# Reading a Two-Helix Binder Against a Phage Tail Assembly Chaperone

The target is the phage tail assembly chaperone protein (TAC) from Clostridium gasigenes; the sequence shown may be one domain of it.

Target sequence: MKYTEFKVGEKEYKLKLGAAETISVEKKLGANLLNMFIKAGKDELPKLGDILIVLHGAMQKYTHGTTLANVYDLYDEYIDNDGSYMDLISVLTEVLQDSGFFKKVEEAPQEIEAVDVEVREV

Starting binder sequence, the first current lead: NEEEELREYLRELRAALPNARRFAIRFRREAEESSGPAGARYRRWYRAWLRLYVYFLEEYREAEAELAQ

The two are predicted to dock like this:
Amino acid sequence: MKYTEFKVGEKEYKLKLGAAETISVEKKLGANLLNMFIKAGKDELPKLGDILIVLHGAMQKYTHGTTLANVYDLYDEYIDNDGSYMDLISVLTEVLQDSGFFKKVEEAPQEIEAVDVEVREV
Amino acid sequence: NEEEELREYLRELRAALPNARRFAIRFRREAEESSGPAGARYRRWYRAWLRLYVYFLEEYREAEAELAQ
Repeated sequence: MKYTEFKVGEKEYKLKLGAAETISVEKKLGANLLNMFIKAGKDELPKLGDILIVLHGAMQKYTHGTTLANVYDLYDEYIDNDGSYMDLISVLTEVLQDSGFFKKVEEAPQEIEAVDVEVREV
Repeated sequence: NEEEELREYLRELRAALPNARRFAIRFRREAEESSGPAGARYRRWYRAWLRLYVYFLEEYREAEAELAQ
């Protein structure tokens, strides 16, 4: 069973989303976990609140009793210790991949630069 | 109905796909222009958006095929 390490300063946490944690997170979000990326505006990132709900869920398996308020404080500490919002997104996509949300992707095919996603209006 | 839900999903993915692609391309470029820890950090960001892009593309193709039935 894989977990993702999440480092905040000198502290290390283990992150994993099992079925129970995923269901709980989706209930709090009111939507599928990935919906926050789908519904984000052009050139925008998901809302921090949604991201931190996911982080909170991912912490539950190995860090019992952590509250959402604790996670807010942890995020502030993360930023103070050279963390960034994009780093957190990267960590959480790894958690999602290990939980079976994504097929494994080692590197984009070279065609990502050349792929014209032809989206037809319907 | 299911067809209307599928069409709405396709519309949402149409917006999400270019966004994920632009982030992935941007961070791939930043990684290529950086070295050491900064380059590695940008490569992790690139991989994150690549995962999202590939997932959305697969979802789009599946939904499009289902709608065509």

Structures and outcomes here are both computed: each effect is a model's judgement of a predicted interface, and no experiment has confirmed any of them.

## 1. Y55N

This mutation replaced a tyrosine in the binder's helix 2 with asparagine. The mutant is predicted to bind better than the starting design, so it became the current lead.

In the starting design, binder Y55 lay against target L34 and F102. N55 gave up L34, stayed against F102, and added a side-chain hydrogen bond to the backbone of target K103. A plausible reason is that a small polar side chain suits this spot, where target backbone is available for hydrogen bonding. Contacts also shifted elsewhere: binder Y9 reached target I38, while binder W49 lost target F37.

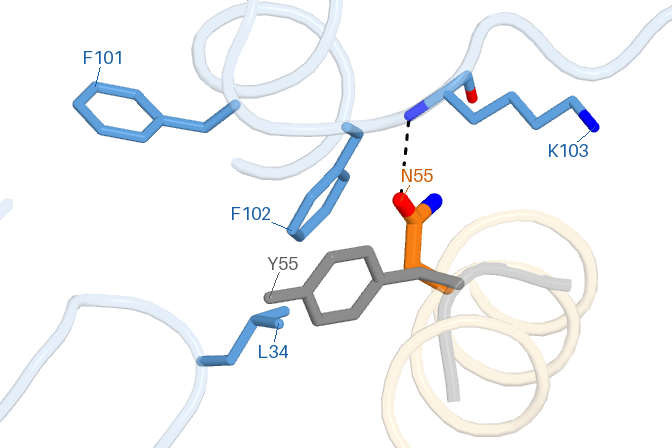
Close-up of Y55N, with the old side chain in gray, the new one in orange and target residues L34, F101, F102 and K103 in blue. In every panel, a dashed line is a polar contact in that particular model; a bond that most other predictions lack is treated as absent in the text.

## 2. E12K and A48G

Two mutations were made together: E12K in helix 1 of the binder and A48G in helix 2. The pair is predicted to bind far worse, and the current lead stayed as it was.

Binder E12 had formed a salt bridge with target K39. K12 lost it and rested on target I38 instead. Binder A48 had sat against target S90 and T93, whereas G48 kept only a faint touch on T93. The charge reversal placed a positive side chain in a positively charged neighborhood, which probably hurt, but the loss of the alanine's methyl group may have mattered too. This step cannot divide the blame.

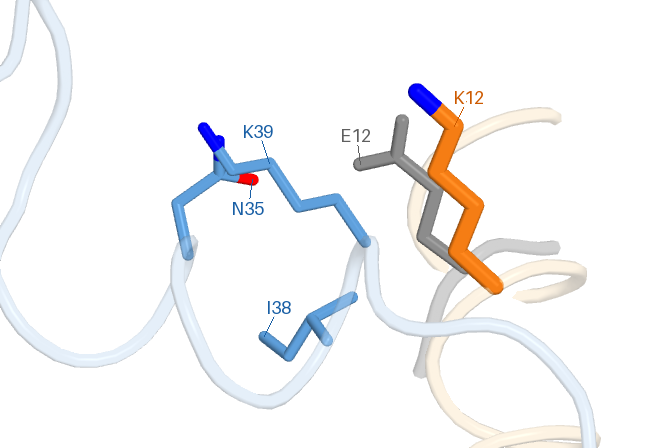
Close-up of E12K beside target residues N35, I38 and K39.

## 3. E12D

Here binder position 12, in helix 1, changed from glutamate to aspartate. Predicted binding was about the same, and the current lead was kept.

The salt bridge moved rather than vanished: E12 had paired with target K39, and D12 paired with target K42. Keeping the negative charge probably explains why so little changed. Not everything stayed in place, since binder N19 lost its hydrogen bonds to the backbone of target D43 and E44.

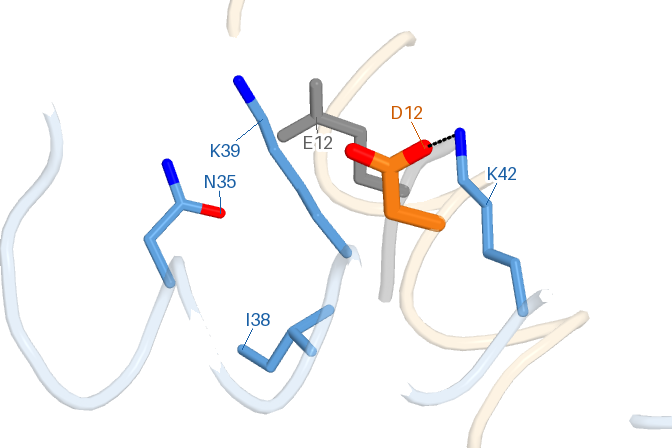
Close-up of E12D with target residues N35, I38, K39 and K42.

## 4. A48V

This mutation enlarged the alanine at binder position 48, in helix 2, to valine. The result is predicted to bind far worse, so the current lead did not change.

The contacts at the site itself looked the same on paper: A48 and V48 both touched target S90 and T93. The differences lay nearby, where binder R51 lost target T93 and E94, and binder R47 lost target E107. One inference is that the bulkier side chain crowded a close-fitting spot and disturbed its neighbors, though the contact list alone does not prove it.

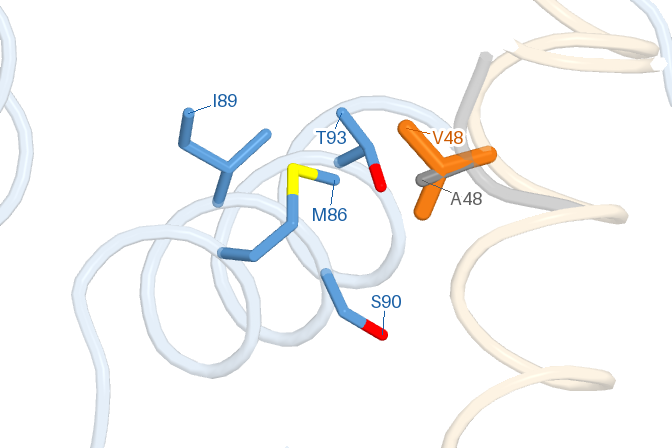
Close-up of A48V with target residues M86, I89, S90 and T93.

## 5. E12L and N19A

Two helix 1 positions in the binder changed at once, E12 to leucine and N19 to alanine. Together they are predicted to bind far worse, leaving the current lead in place.

L12 exchanged the salt bridge with target K39 for contacts with target N35 and I38. A19 lost the side-chain hydrogen bonds that N19 had made to the backbone of target D43 and E44, and touched nothing on the target. The binder's predicted placement also shifted, with Y9 and L13 moving from target I38 to L34. The likely cost was the loss of polar and charged partners, but this step does not show which mutation cost more.

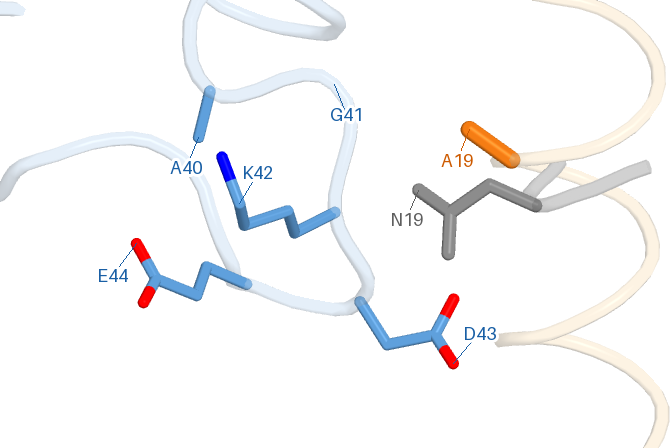
Close-up of N19A with target residues A40, G41, K42, D43 and E44.

## 6. R41F and E58Q

Both mutations fell in helix 2 of the binder: R41 became phenylalanine and E58 became glutamine. The double mutant is predicted to bind far worse, and the current lead was retained.

Before the change, binder R41 formed a salt bridge with target D87 and a side-chain hydrogen bond to the backbone of D82, while binder E58 lay against target K103. Afterwards the model could not place the binder with confidence, so the new contacts cannot be read. Both mutations removed a charge near an oppositely charged target residue, which may be why the pair failed, but their effects remain tangled.

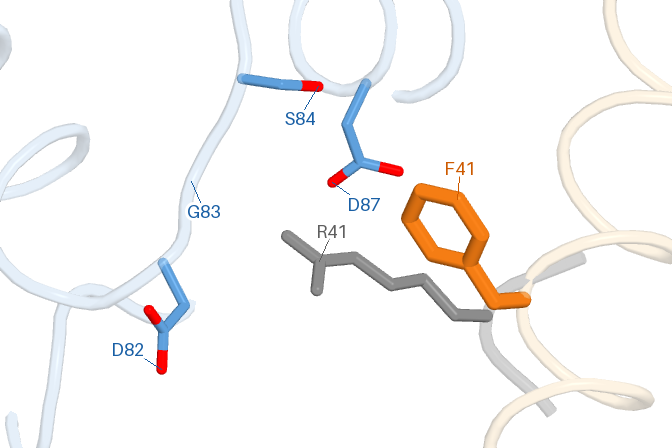
Close-up of R41F with target residues D82, G83, S84 and D87.

## 7. A16S and R41G

This step combined A16S in the binder's helix 1 with R41G in helix 2. The combination is predicted to bind far worse, so the current lead carried on unchanged.

S16 kept the contact with target I38 that A16 had made, and gained a side-chain hydrogen bond to the backbone of that residue. G41, by contrast, had no lasting contact with the target, so the salt bridge to D87 and the hydrogen bond to the backbone of D82 were gone. The missing arginine is the likelier source of the drop, because the local contacts at position 16 grew rather than shrank. That remains an inference, as neither mutation was tried alone here.

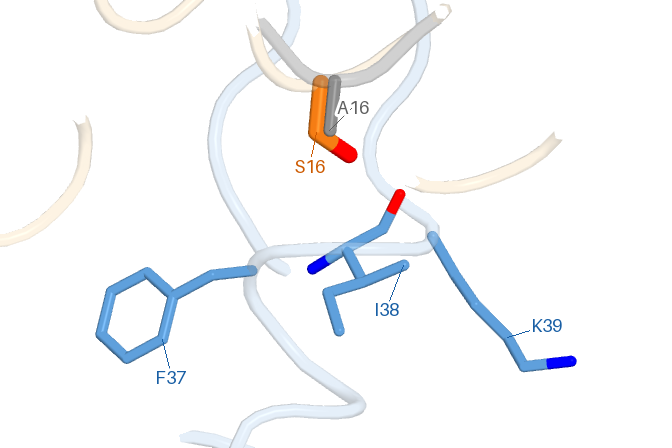
Close-up of A16S with target residues F37, I38 and K39.

## 8. R22K and W45N

Binder R22, in helix 1, became lysine, and binder W45, in helix 2, became asparagine. The pair is predicted to bind far worse, and the current lead stood.

K22 remained positive but paired with target E44 instead of D43. At position 45, the tryptophan had lain across target M86 and D87 and hydrogen-bonded to D87. N45 kept that hydrogen bond and added one to S90, but lost the contact with M86. The predicted placement moved as well. Losing the broad aromatic surface probably hurt more than a lysine-for-arginine exchange, though the two were not separated.

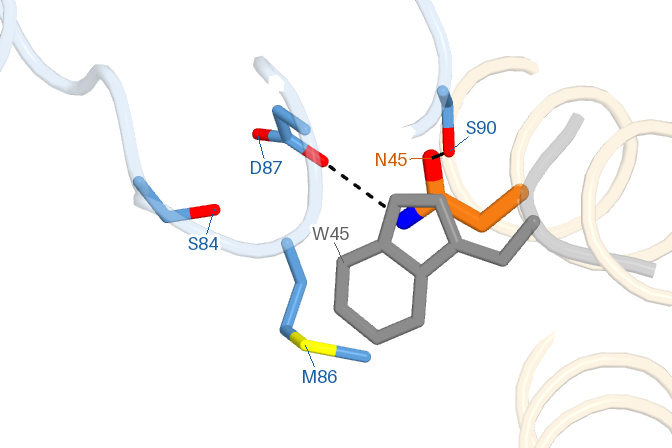
Close-up of W45N with target residues S84, M86, D87 and S90.

## 9. F23S and N55Y

F23S, in helix 1 of the binder, was paired with N55Y in helix 2, which restored the starting tyrosine. This double mutant is predicted to bind far worse, and the current lead was not replaced.

Binder F23 had touched target D43, E44 and L45; S23 touched none of them. Y55 returned to target L34 and F102 and lost the hydrogen bond to the backbone of K103, reversing the exchange seen in step 1. Because the gain in that step was smaller than this drop, losing the large hydrophobic side chain at position 23 probably added a cost of its own.

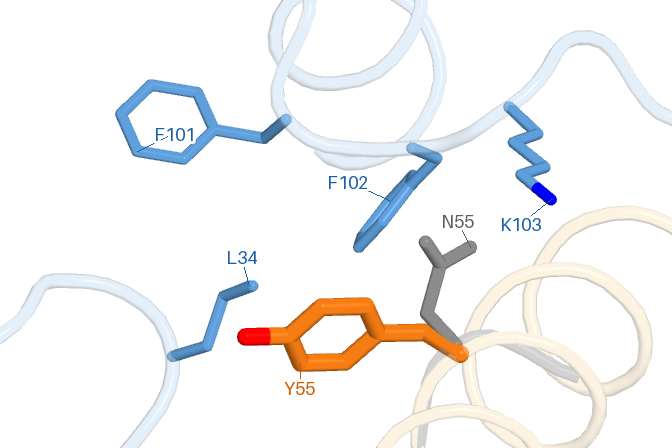
Close-up of N55Y with target residues L34, F101, F102 and K103.

## 10. R51V and L52M

Two adjacent residues in the binder's helix 2 changed together, R51 to valine and L52 to methionine. The pair is predicted to bind better, and with both mutations the design became the new current lead.

Binder R51 had hydrogen-bonded to target T93 and Q97 and also touched E94 and V105. V51 gave up those hydrogen bonds but lay against T93, Q97, F102 and V105. M52 kept target F37 and F102 while losing T93. A compact nonpolar side chain may suit the surface around F102 and V105 better than a charged one. The gain belongs to the pair, since neither mutation was isolated.

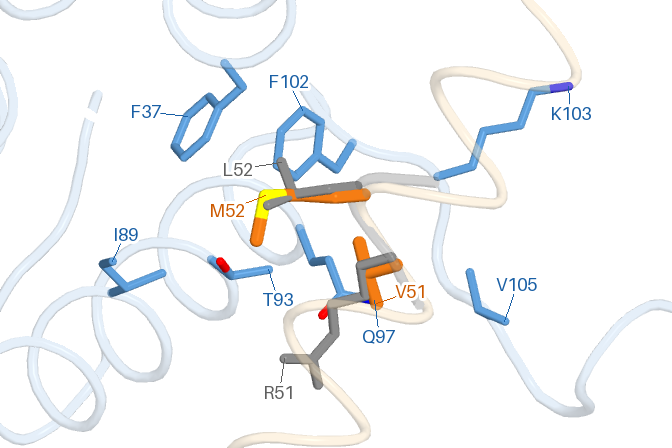
Close-up of R51V and L52M with target residues F37, I89, T93, Q97, F102, K103 and V105.

## 11. I25L and P37R

I25L altered helix 1 of the binder, and P37R altered helix 2. Predicted binding was about the same as before, so the current lead remained.

L25 rested more firmly on target I112, which I25 had only grazed. Position 37 had no lasting target contact as proline or as arginine. The small effect fits two mild changes at positions that contributed little: one nonpolar side chain for another of the same size, and a substitution away from the target.

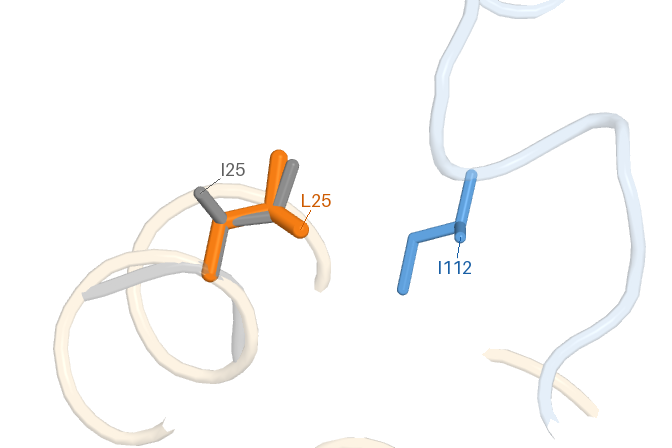
Close-up of I25L with target residue I112.

## 12. A15G

The alanine at binder position 15, in helix 1, was reduced to glycine. The change is predicted to bind about as well as the current lead, which was kept.

A15 had no lasting contact with the target, and G15 only brushed target G41 and K42. With so little interface at stake, a small effect is unsurprising. A few contacts appeared elsewhere, including binder L10 and R14 against target V119, without a clear change in predicted binding.

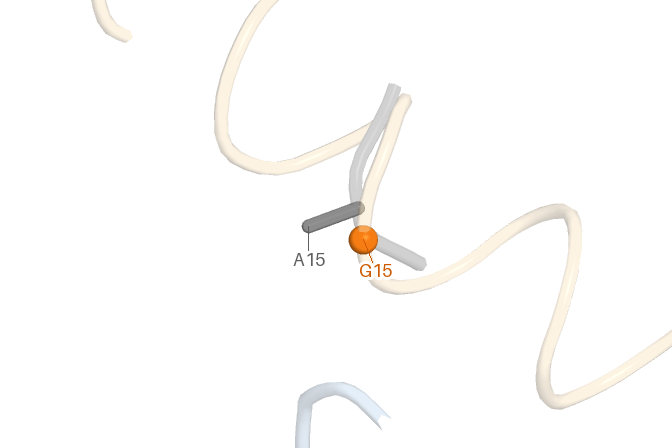
Close-up of A15G, where no target residue is close enough to be drawn.

## 13. E12D and R22K

This step joined two helix 1 mutations in the binder, E12D and R22K, each seen earlier in other company. Predicted binding was about the same, and the current lead held its place.

In this lead, binder E12 lay against target K39, and R22 had no lasting target contact. D12 formed a salt bridge with target K42, and K22 formed one with E44. These new charge pairs brought no clear gain, and the contacts do not explain why. The result does suggest that R22K is tolerable, which makes W45N the likelier cause of the large drop in step 8.

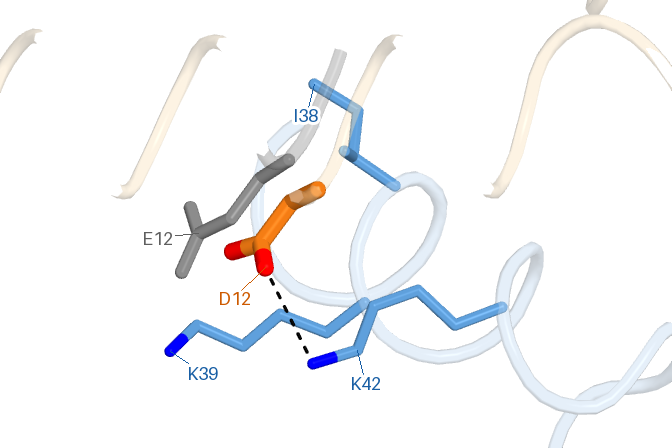
Close-up of E12D with target residues I38, K39 and K42.

## 14. W45R

Tryptophan at binder position 45, in helix 2, became arginine. The mutant is predicted to bind worse, and the current lead was unchanged.

R45 was well connected: it formed a salt bridge with target D87, hydrogen-bonded to S84 and still touched M86. Even so, it did not make up for W45, which had lain against M86 and D87 and hydrogen-bonded to D87. The likely loss is the tryptophan's broad aromatic surface, an explanation that also fits W45N. Nearby, binder R41 lost its hydrogen bond to the backbone of target D82.

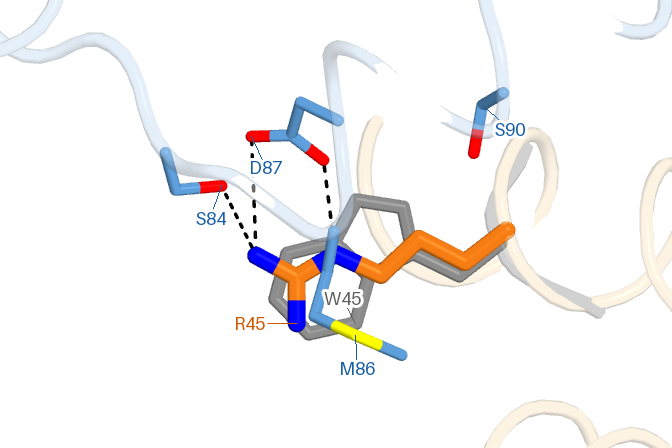
Close-up of W45R with target residues S84, M86, D87 and S90.

## 15. W49F

Another helix 2 tryptophan of the binder, W49, was trimmed to phenylalanine. Predicted binding was about the same, so the current lead stayed.

Both side chains rested on target L45 and M86. Phenylalanine is smaller but still aromatic and nonpolar, which probably preserved most of what this position offered. The one contact lost elsewhere was between binder M52 and target F102.

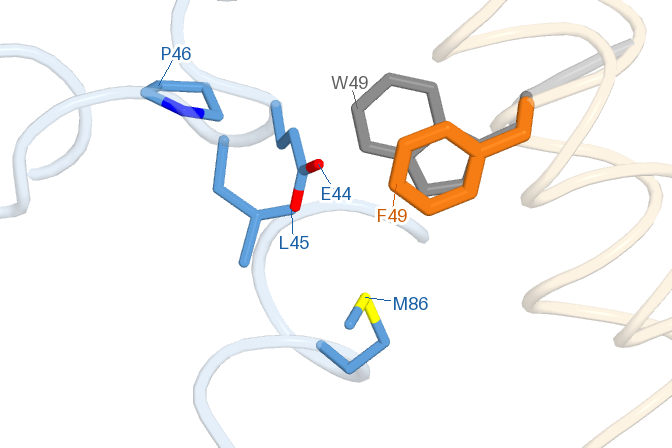
Close-up of W49F with target residues E44, L45, P46 and M86.

## 16. F56Y

This mutation added a hydroxyl group to the aromatic ring at binder position 56, in helix 2. The tyrosine version is predicted to bind about as well, and the current lead was retained.

Y56 kept all three of F56's target contacts, with L34, F37 and I38, and gained a side-chain hydrogen bond to the backbone of F37. The preserved aromatic ring probably accounts for the steady result. The extra hydrogen bond brought no clear benefit.

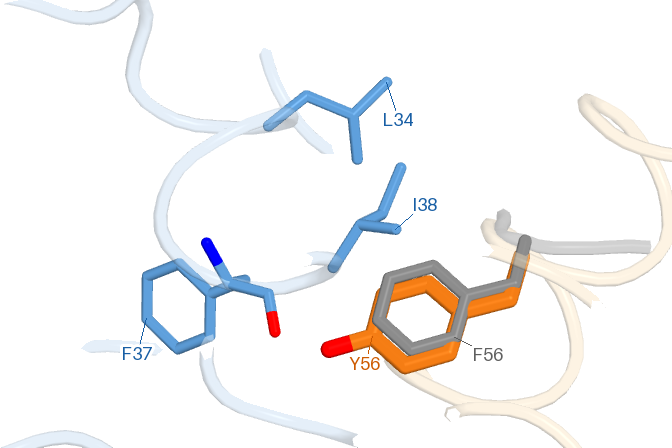
Close-up of F56Y with target residues L34, F37 and I38.

## 17. N19Y

Asparagine at binder position 19, in helix 1, was replaced by the much larger tyrosine. The mutant is predicted to bind worse, and the current lead was left as it stood.

Binder N19 had made side-chain hydrogen bonds to the backbone of target G41 and E44. Y19 bonded to the backbone of E44 and L45 and also lay against G41, D43 and E44. More contacts did not mean better predicted binding. Tyrosine's bulk may fit poorly beside this loop, but the contacts do not settle the matter.

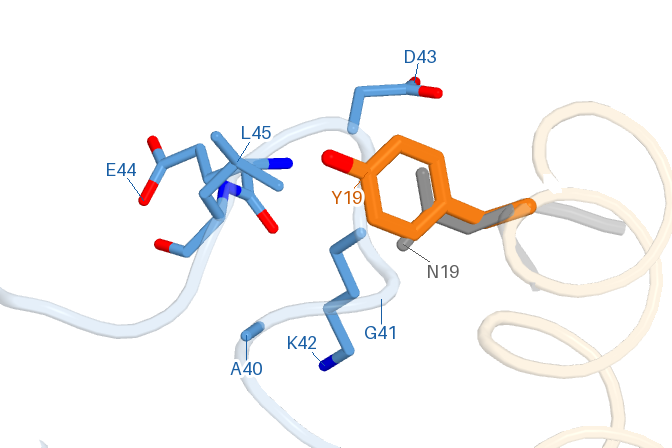
Close-up of N19Y with target residues A40, G41, K42, D43, E44 and L45.

## The best design

The overall best was the design from step 10, which carries Y55N, R51V and L52M. It is predicted to bind better than the starting design.

Final binder sequence: NEEEELREYLRELRAALPNARRFAIRFRREAEESSGPAGARYRRWYRAWLVMYVNFLEEYREAEAELAQ

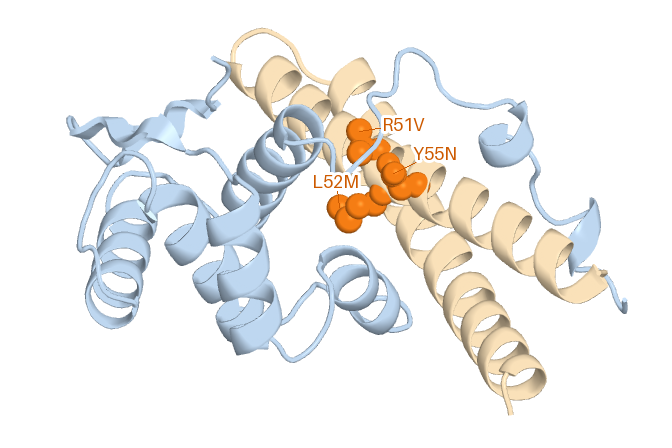
The whole final complex, with the target in pale blue, the binder in pale orange and the side chains that differ from the start as orange spheres.

## What this target wants from a binder

The predictions favor a helix 2 that presents a mostly nonpolar face with a few well-placed polar groups. Position 45 calls for tryptophan against target M86 and D87; asparagine, tested alongside R22K, and arginine, tested alone, both fell short. Position 49 accepts tryptophan or phenylalanine, and position 56 accepts phenylalanine or tyrosine. At position 48, beside target S90 and T93, alanine is favored: valine alone was far worse, and glycine failed in company with E12K.

Near target F102, the predictions favor asparagine at position 55, and valine with methionine at positions 51 and 52, a benefit credited only to the pair. Arginine at position 41, facing target D82 and D87, looks worth keeping. Both replacements went badly, though each came with a second mutation.

On helix 1, a negative charge at position 12 suits target K39 and K42. Glutamate and aspartate performed alike, while lysine and leucine appeared only in failing pairs. Asparagine is favored at position 19, near the backbone of the target's G41 to E44 stretch, and a large hydrophobic side chain seems valuable at position 23, although its removal was tested only alongside N55Y.

What to avoid, then, is excess bulk at positions 19 and 48, lost aromatic surface at 45, and lost or reversed charge at 12. Nor should contacts simply be counted: several mutations gained hydrogen bonds or salt bridges without any predicted improvement.